# Side-chain changes in a nanobody modelled against a Devosia DUF6894 protein

A glutamate on a helix, approached by both CDR2 and CDR3 of the starting nanobody, marked the site on the target, a DUF6894 family protein from Devosia (possibly a single domain of it). All structures and binding effects described here were computed, not measured.

Target sequence: MSVFYFDVVQNGDLEIDHVGIECRNIEHAQAEAQRAAMEMAMELGASELVLKIVVADQNYRQVLWLTIMIASGEIQPLAETRH

Starting nanobody (VHH) sequence: QVQLVESGGGSVQAGGSLRLSCAASGNTLRIYLMGWFRQAPGKEREGVAALRTRIGRTYYADSVKGRFTVSLDNAKNTVYLQMNSLKPEDTALYYCAASNPRSWFGILSEEYYNYWGQGTQVTVSA

Structure prediction before any mutation:
């Protein structure tokens, strides 16, 4: 078990984790980051989102990151009607 | 500015069931995570179950999976903990807790919860 820190960048806004989470290992910390990112995306319900989570170990060394990006755009059709 | 009031605690024989309730009042629109914690005599307080209020996702400690169910009644701002197949090891003071927005990590870790009830006692006899 060791403590990992999960800093979040959401649409350019940084939130530093000052608490940390005990995880069995780095694979557990990665799974936690993945779970959190998916839930954040669902809870926000945003049609556009740039979310980055940076994971640091107990010595505050960054060991992994992940990003979720959601983007959309409307394509203007030509003025023709389909059947 | 959020108040939590637990109820439903009591004494029961092993194998029995209890349903705990936690009524939330005050500025509840900003509550995104609600959880149940317990503290047995001489032990540290531990997370039992939690629910993300807007997406309905639930989380359980391994020791209670399959026996406990957390649920939410949005109309009443009330979270429930249905405890089935109770064991003497489940004897503890049970606390309801709620977090501020952006508590995405440490779902069963008390450090991420800002509001706490007074606790309700659950006693399970052998």
């Amino acid at each position: 078990m060791s403590v990992f820190y999960f800093d979040v960048v959401q649409n350019g806004d940084l939130e530093i984790d000052h608490v940390g989470i005990e995880c069995r290992n780095i694979e557990h910390a990665q799974a936690e980051a993945q779970r959190a990112a998916m839930e954040m995306a669902m809870e926000l319900g945003a049609s556009e989102l740039v979310l980055k989570i940076v994971v640091a170990d107990q010595n505050y060394r960054q060991v992994l990151w992940l990003t979720i990006m959601i983007a959309s755009g409307e394509i203007q059709p030509l003025a023709e009607t389909r059947h | 500015q959020v108040q939590l009031v637990e109820s439903g605690g009591g004494s029961v024989q092993a194998g029995g069931s209890l349903r705990l309730s936690c009524a939330a009042s005050g500025n509840t629109l900003r509550i995104y995570l609600m959880g149940w914690f317990r503290q047995a005599p001489g032990k540290e307080r531990e997370g039992v179950a939690a629910l993300r209020t807007r997406i309905g996702r639930t989380y359980y400690a391994d020791s209670v999976k399959g026996r406990f169910t957390v649920s939410l009644d949005n109309a009443k701002n009330t979270v429930y903990l249905q405890m089935n197949s109770l064991k003497p090891e489940d004897t503890a003071l049970y606390y309801c807790a709620a977090s501020n927005p952006r508590s995405w990590f440490g779902i069963l870790s008390e450090e991420y919860y800002n509001y706490w009830g007074q606790g309700t006692q659950v006693t399970v006899s052998a």

Residues were numbered sequentially along each chain, not by an antibody scheme. The glutamate was target E43, which shared a helical face with E39. Binder CDR2 lay against this acidic pair, while CDR3 reached a hydrophobic patch formed by target F6, V8, I21, A36 and I53, and a neighbouring loop carrying D17 and V19. Each round altered the template, meaning the best design up to that point, and was judged against it.

## The polar rim

In round 1, following a change of Y to L at position 112 in CDR3, the binder was predicted to bind about as strongly as before. The tyrosine had hydrogen-bonded to target D17 and packed against V19, whereas leucine held no steady contact. Those interactions appeared dispensable, or were offset by shifts elsewhere, including a new salt bridge from binder R52 to target E39. The template was kept.

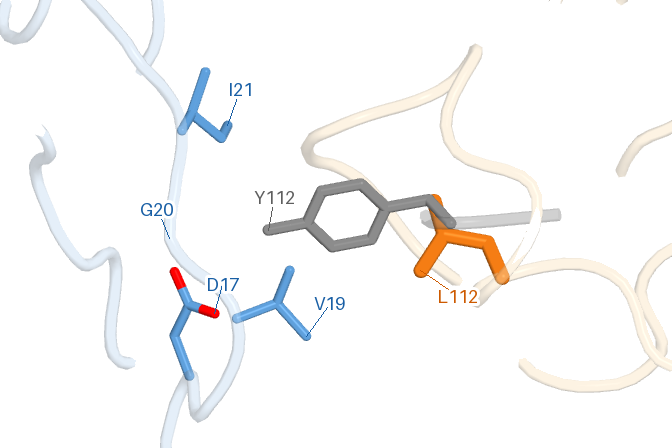
Y to L at position 112 near target D17, V19, G20 and I21, with the old side chain gray, the new one orange and target residues blue. These views use one predicted model apiece and draw its polar contacts as dashes; only those that persist from model to model count as bonds in the text.

Round 2 changed Y to F at position 59 in CDR2, and the variant ranked roughly level with the template for predicted binding. Removing the hydroxyl removed a hydrogen bond to target E39, which the ring then only grazed. That bond seemed to contribute little net energy, as is common where water can substitute. Y59 stayed.

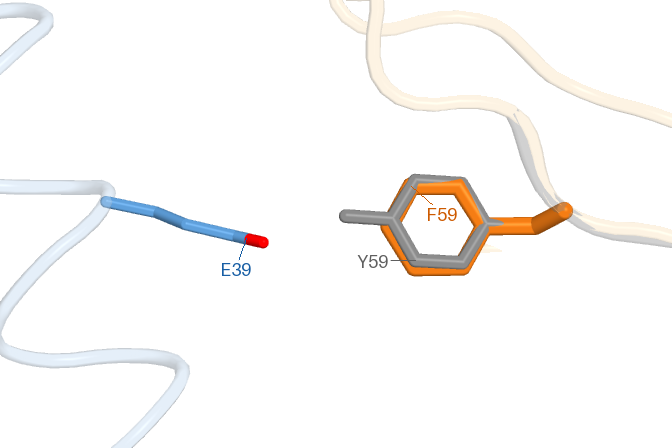
Y to F at position 59 beside target E39, with the old binder laid onto the new pose.

For round 3, a change of R to V at position 57 in CDR2, the computed result was approximate parity with the template. The arginine's salt bridge to target E39 gave way to a marginal contact. However, binder R52 moved its salt bridge from E43 to E39, and binder R102 paired with E43, so neighbouring arginines may have compensated. The change was not adopted.

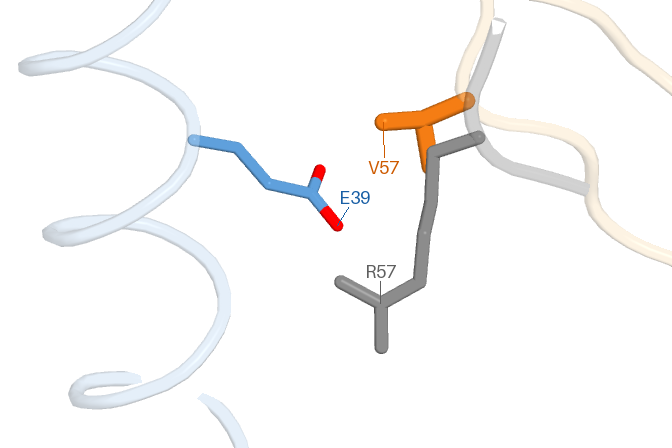
R to V at position 57 beside target E39.

Carrying R to K at position 102 in CDR3, the round 4 binder was expected to bind much like the template. The arginine had only brushed target Q10 and E15, leaving little to lose. The lysine variant could not be placed with confidence, so its contacts were unknown, and R102 was retained.

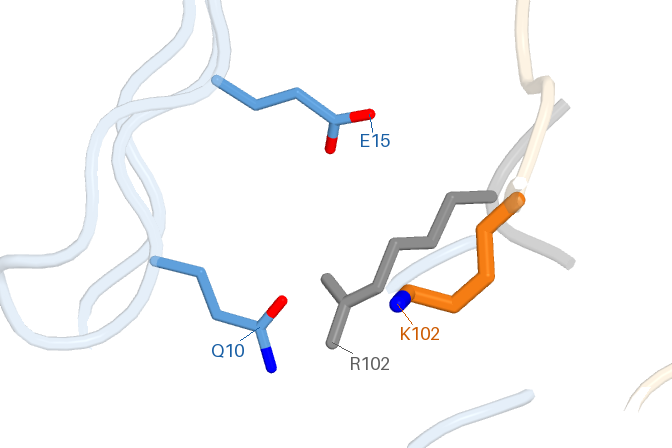
R to K at position 102 near target Q10 and E15.

## Around target E43 and D17

Round 5 combined R to I at position 54 in CDR2 with G to R at position 106 in CDR3, and the target was predicted to find this binder a tighter partner. Isoleucine packed against target E43, as the arginine had. Glycine had scarcely reached target I21 and E32, but R106 formed a salt bridge with D17 and lay against V19 and I21, while binder Y112 lost its contacts with that loop. Binder R52 also gained a salt bridge to E39, and R102 one to E43. Credit could not be divided between the changes from this round alone, and both entered the template.

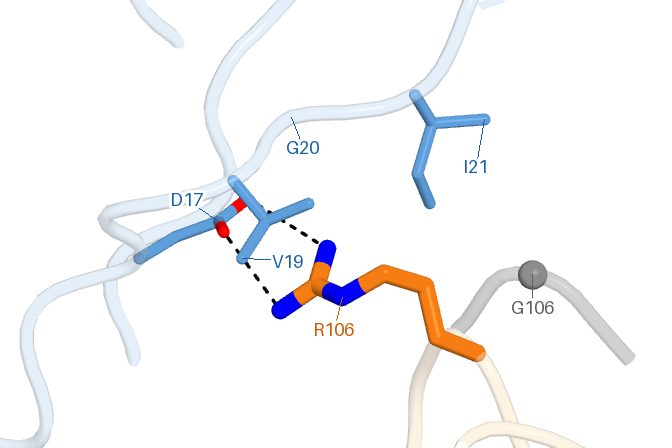
G to R at position 106 among target D17, V19, G20 and I21.

In round 6, after a change of I to S at position 54, modelled binding was weaker. Serine still packed against target E43 and even added a hydrogen bond, while binder R102 lost contact with target L44. A larger nonpolar surface against the glutamate's aliphatic stem may have been worth more than that bond. I54 was kept.

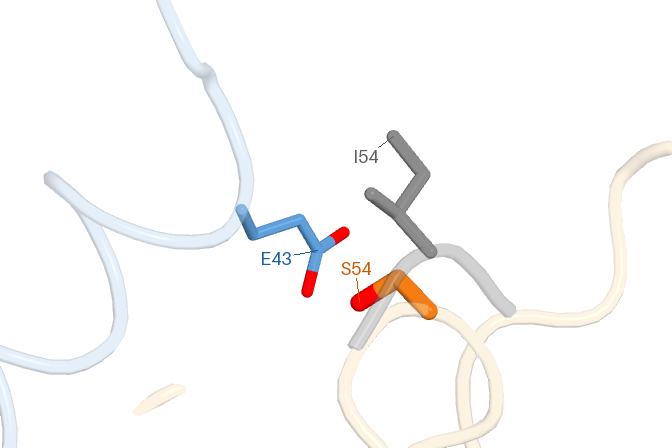
I to S at position 54 beside target E43.

## The hydrophobic patch

Round 7 paired F to Q at position 105 with Y to K at position 112, both in CDR3, and the variant ranked far below the template for predicted binding. F105 had rested on target F6, I21, E32, A36 and I53, whereas Y112 no longer held a steady contact. The variant had no reliable pose. A polar amide facing a largely nonpolar surface was the likelier cause, but the changes were not separated, and both were dropped.

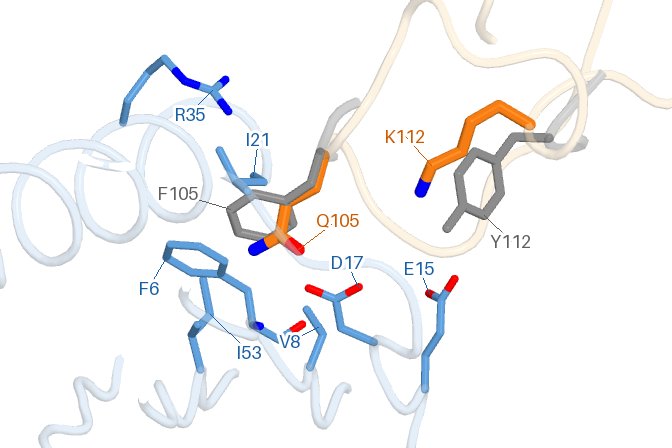
F to Q at position 105 and Y to K at position 112, laid onto the template's pose, with target F6, V8, E15, D17, I21, R35 and I53.

For round 8, F to L at position 105 with R to T at position 106, the computed result was a large loss. The pair removed both the ring on the patch and the arginine that bridged to target D17 and covered V19 and I21. The model gave no dependable placement, and either change could have been responsible. Neither was carried forward.

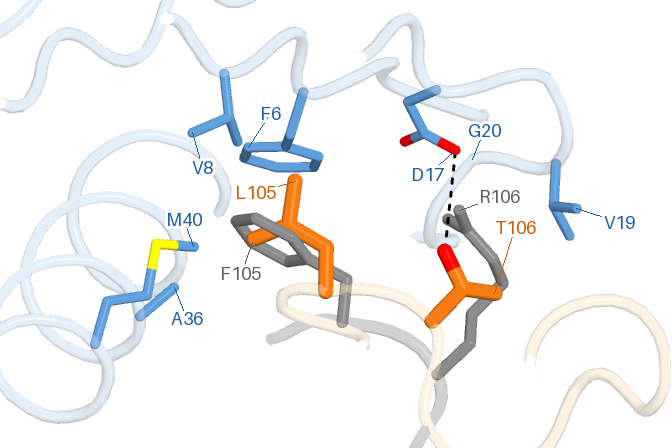
F to L at position 105 and R to T at position 106 near target F6, V8, D17, V19, G20, A36 and M40.

With F to W at position 105, the round 9 binder was expected to bind worse than the template. Tryptophan preserved aromatic character, yet its pose was uncertain. The larger indole may have fitted poorly in the space that phenylalanine occupied between target F6, I21 and A36. The template stood.

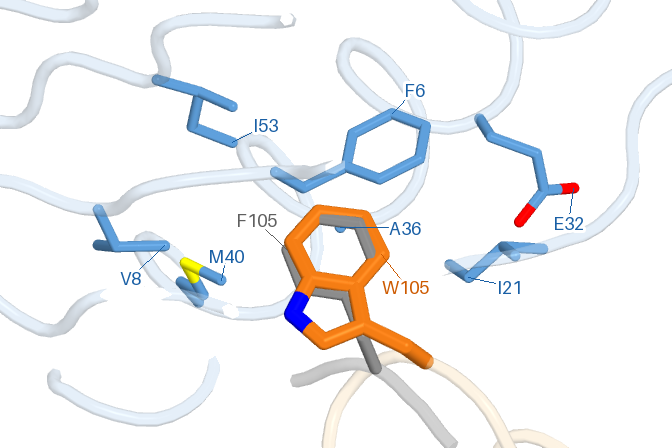
W in place of F at position 105 among target F6, V8, I21, E32, A36, M40 and I53.

Round 10 introduced F to L at position 105 alone, which was predicted to make the binder a far looser partner. Again no trustworthy pose emerged. This change was thus sufficient for a loss like that of round 8, leaving the effect of T106 unresolved. Hydrophobicity alone seemed inadequate, perhaps because leucine lacks the ring's reach and flat face. F105 stayed.

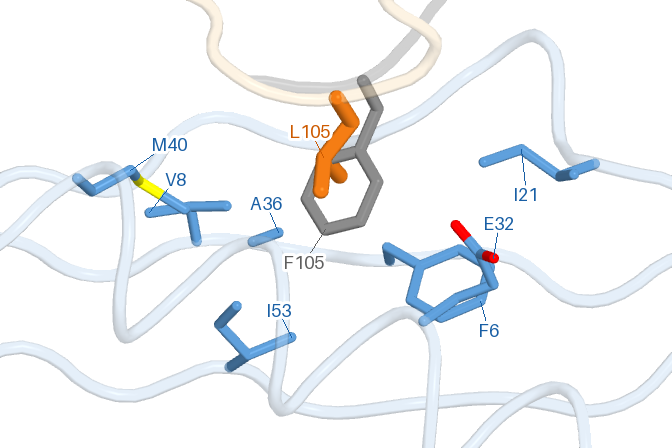
F to L at position 105 among target F6, V8, I21, E32, A36, M40 and I53.

## The acidic helical face

In round 11, following Y to R at position 32 in CDR1, predicted binding was about as strong as before. The tyrosine had hardly touched target E43, and the arginine formed a salt bridge with it. Meanwhile, binder R102 left E43 and L44 for target E15, and binder R52 lost its bridge to E39. The new charge apparently reshuffled pairings without net benefit, and it was not kept.

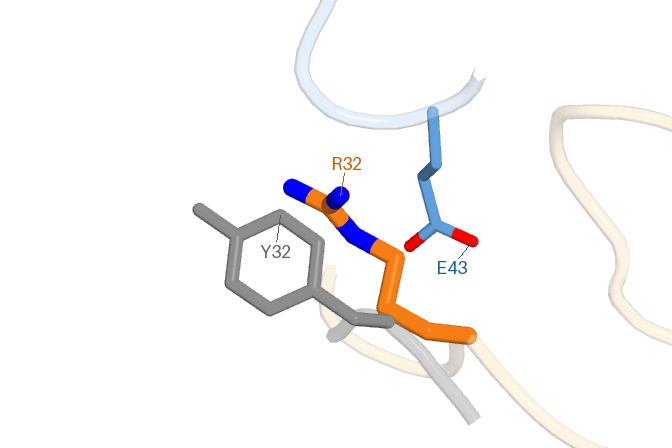
Y to R at position 32 beside target E43.

Round 12 revisited R to K at position 102, and the variant ranked far lower for computed binding, with its placement unresolved. Unlike in round 4, the template's R102 now formed a salt bridge with target E43 and packed against L44. Lysine preserved the charge but lacked the reach and planar guanidinium group, which plausibly mattered only once the residue was engaged. R102 remained.

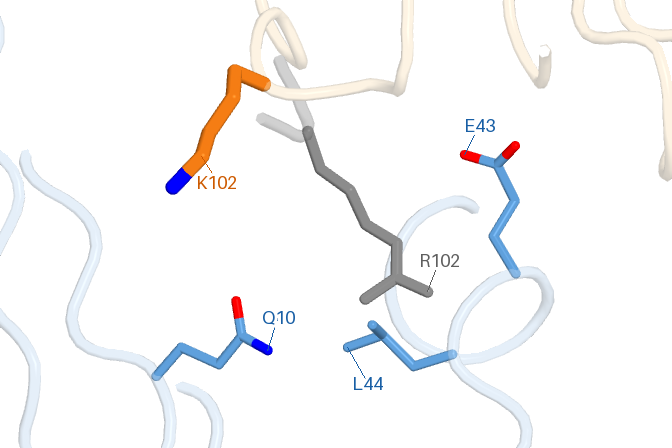
R to K at position 102 near target Q10, E43 and L44.

Round 13 repeated R to V at position 57, and the modelled result was a gain over the template. The arginine had packed against target E39 and formed a salt bridge with it, whereas valine made only glancing contact. The contacts did not explain the gain. Binder R52 had also been bridging to E39 since round 5, which may have made R57 redundant. V57 joined the template.

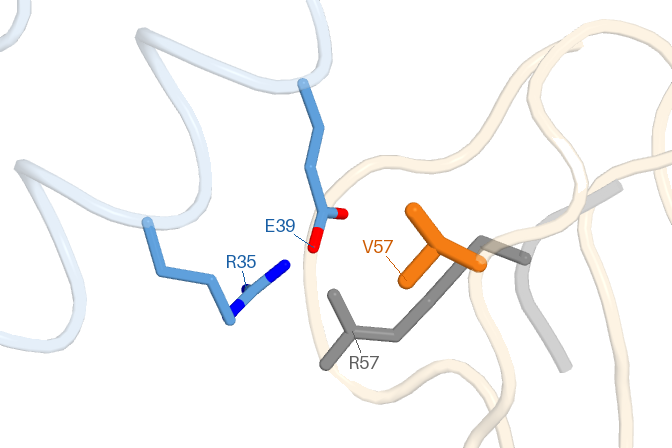
R to V at position 57 near target R35 and E39.

## CDR3 along the target's loop and strands

Carrying R to G at position 106, the round 14 binder was expected to bind worse than the template. The salt bridge to target D17 and the packing on V19 disappeared, and glycine barely reached I21. Binder Y112 returned to V19, apparently without making up the difference. This reversal isolated a contribution from R106, one of the round 5 changes, and the arginine was retained.

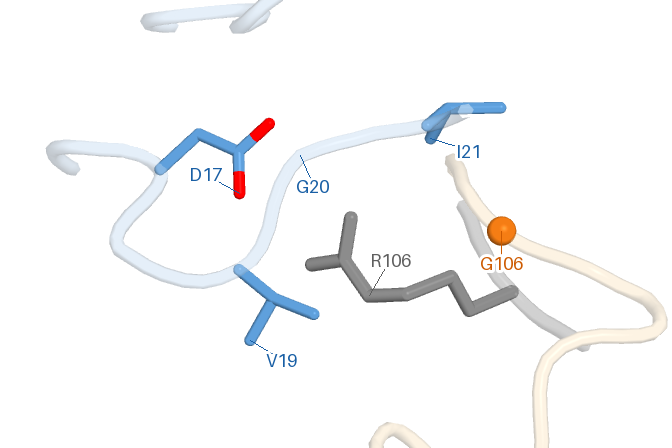
R to G at position 106 among target D17, V19, G20 and I21.

In round 15, F to T at position 105 was predicted to give the target a much looser partner. Phenylalanine had covered target F6, I21, E32 and A36, and the threonine variant could not be positioned reliably. A short, partly polar side chain probably left the patch unfilled, consistent with a need for a ring of the right size. The change was discarded.

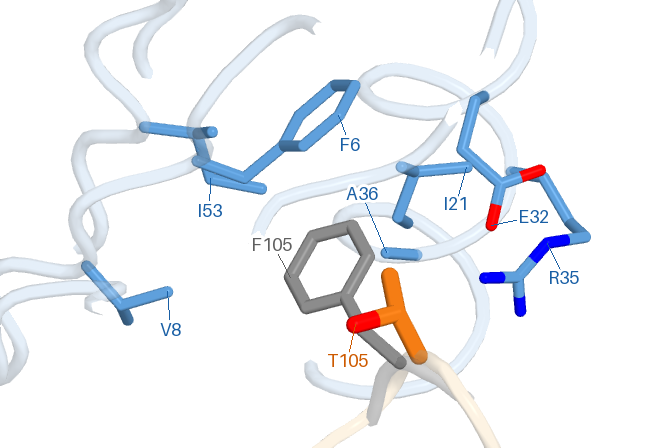
F to T at position 105, laid onto the template's pose, with target F6, V8, I21, E32, R35, A36 and I53.

In round 16, after Y to R at position 112, the binder was predicted to bind far more strongly. The tyrosine had held no steady contact, and the arginine only skimmed target E15, so direct contacts hardly accounted for the gain. Elsewhere, binder W104 gained packing on target L44 and binder F105 on V8 and A33, while R52 lost its bridge to E39. Attraction to the acidic surface, or better seating of CDR3, may have contributed. R112 was adopted.

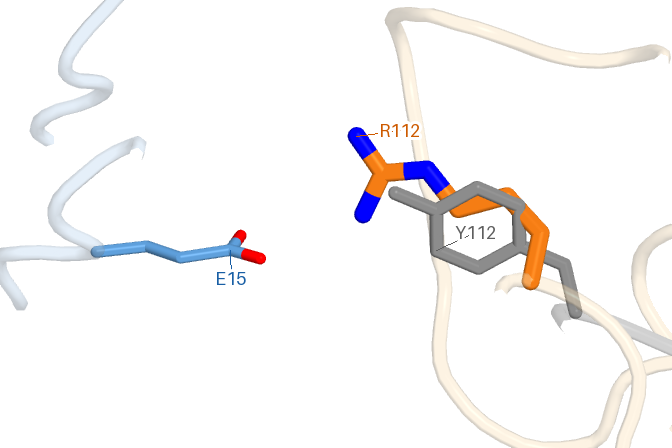
Y to R at position 112 near target E15.

## The whole interface

The round 16 design was the best overall, with a confidently modelled interface and far better predicted binding than the start. It carried I54, V57, R106 and R112.

Final nanobody sequence: QVQLVESGGGSVQAGGSLRLSCAASGNTLRIYLMGWFRQAPGKEREGVAALRTIIGVTYYADSVKGRFTVSLDNAKNTVYLQMNSLKPEDTALYYCAASNPRSWFRILSEERYNYWGQGTQVTVSA

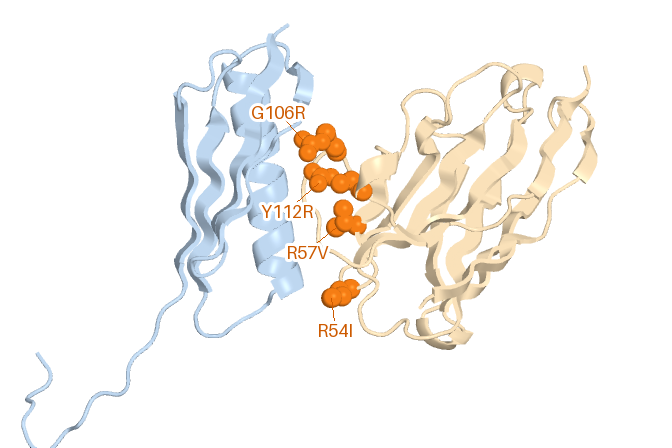
The final complex, with the target pale blue, the binder pale orange and side chains that differ from the start as orange spheres.

The predictions favored phenylalanine at binder position 105, seated on target F6, V8, I21, E32, A33, A36 and I53. They favored arginine on either side: R106 paired with target D17 and covered V19 and I21, while R102 paired with E43 and packed on L44. In this setting, isoleucine was preferred to serine at 54, valine to arginine at 57, and arginine to tyrosine at 112. Binder R52, I55 and W104 also held the helical face around target E43, although they were never varied.

The changes to avoid, by the same predictions, were smaller, polar or bulkier replacements for F105, glycine at 106, and lysine in place of an engaged R102. An added polar bond to target E43 brought no computed advantage, and the bonds from binder positions 57 and 59 to target E39 appeared expendable.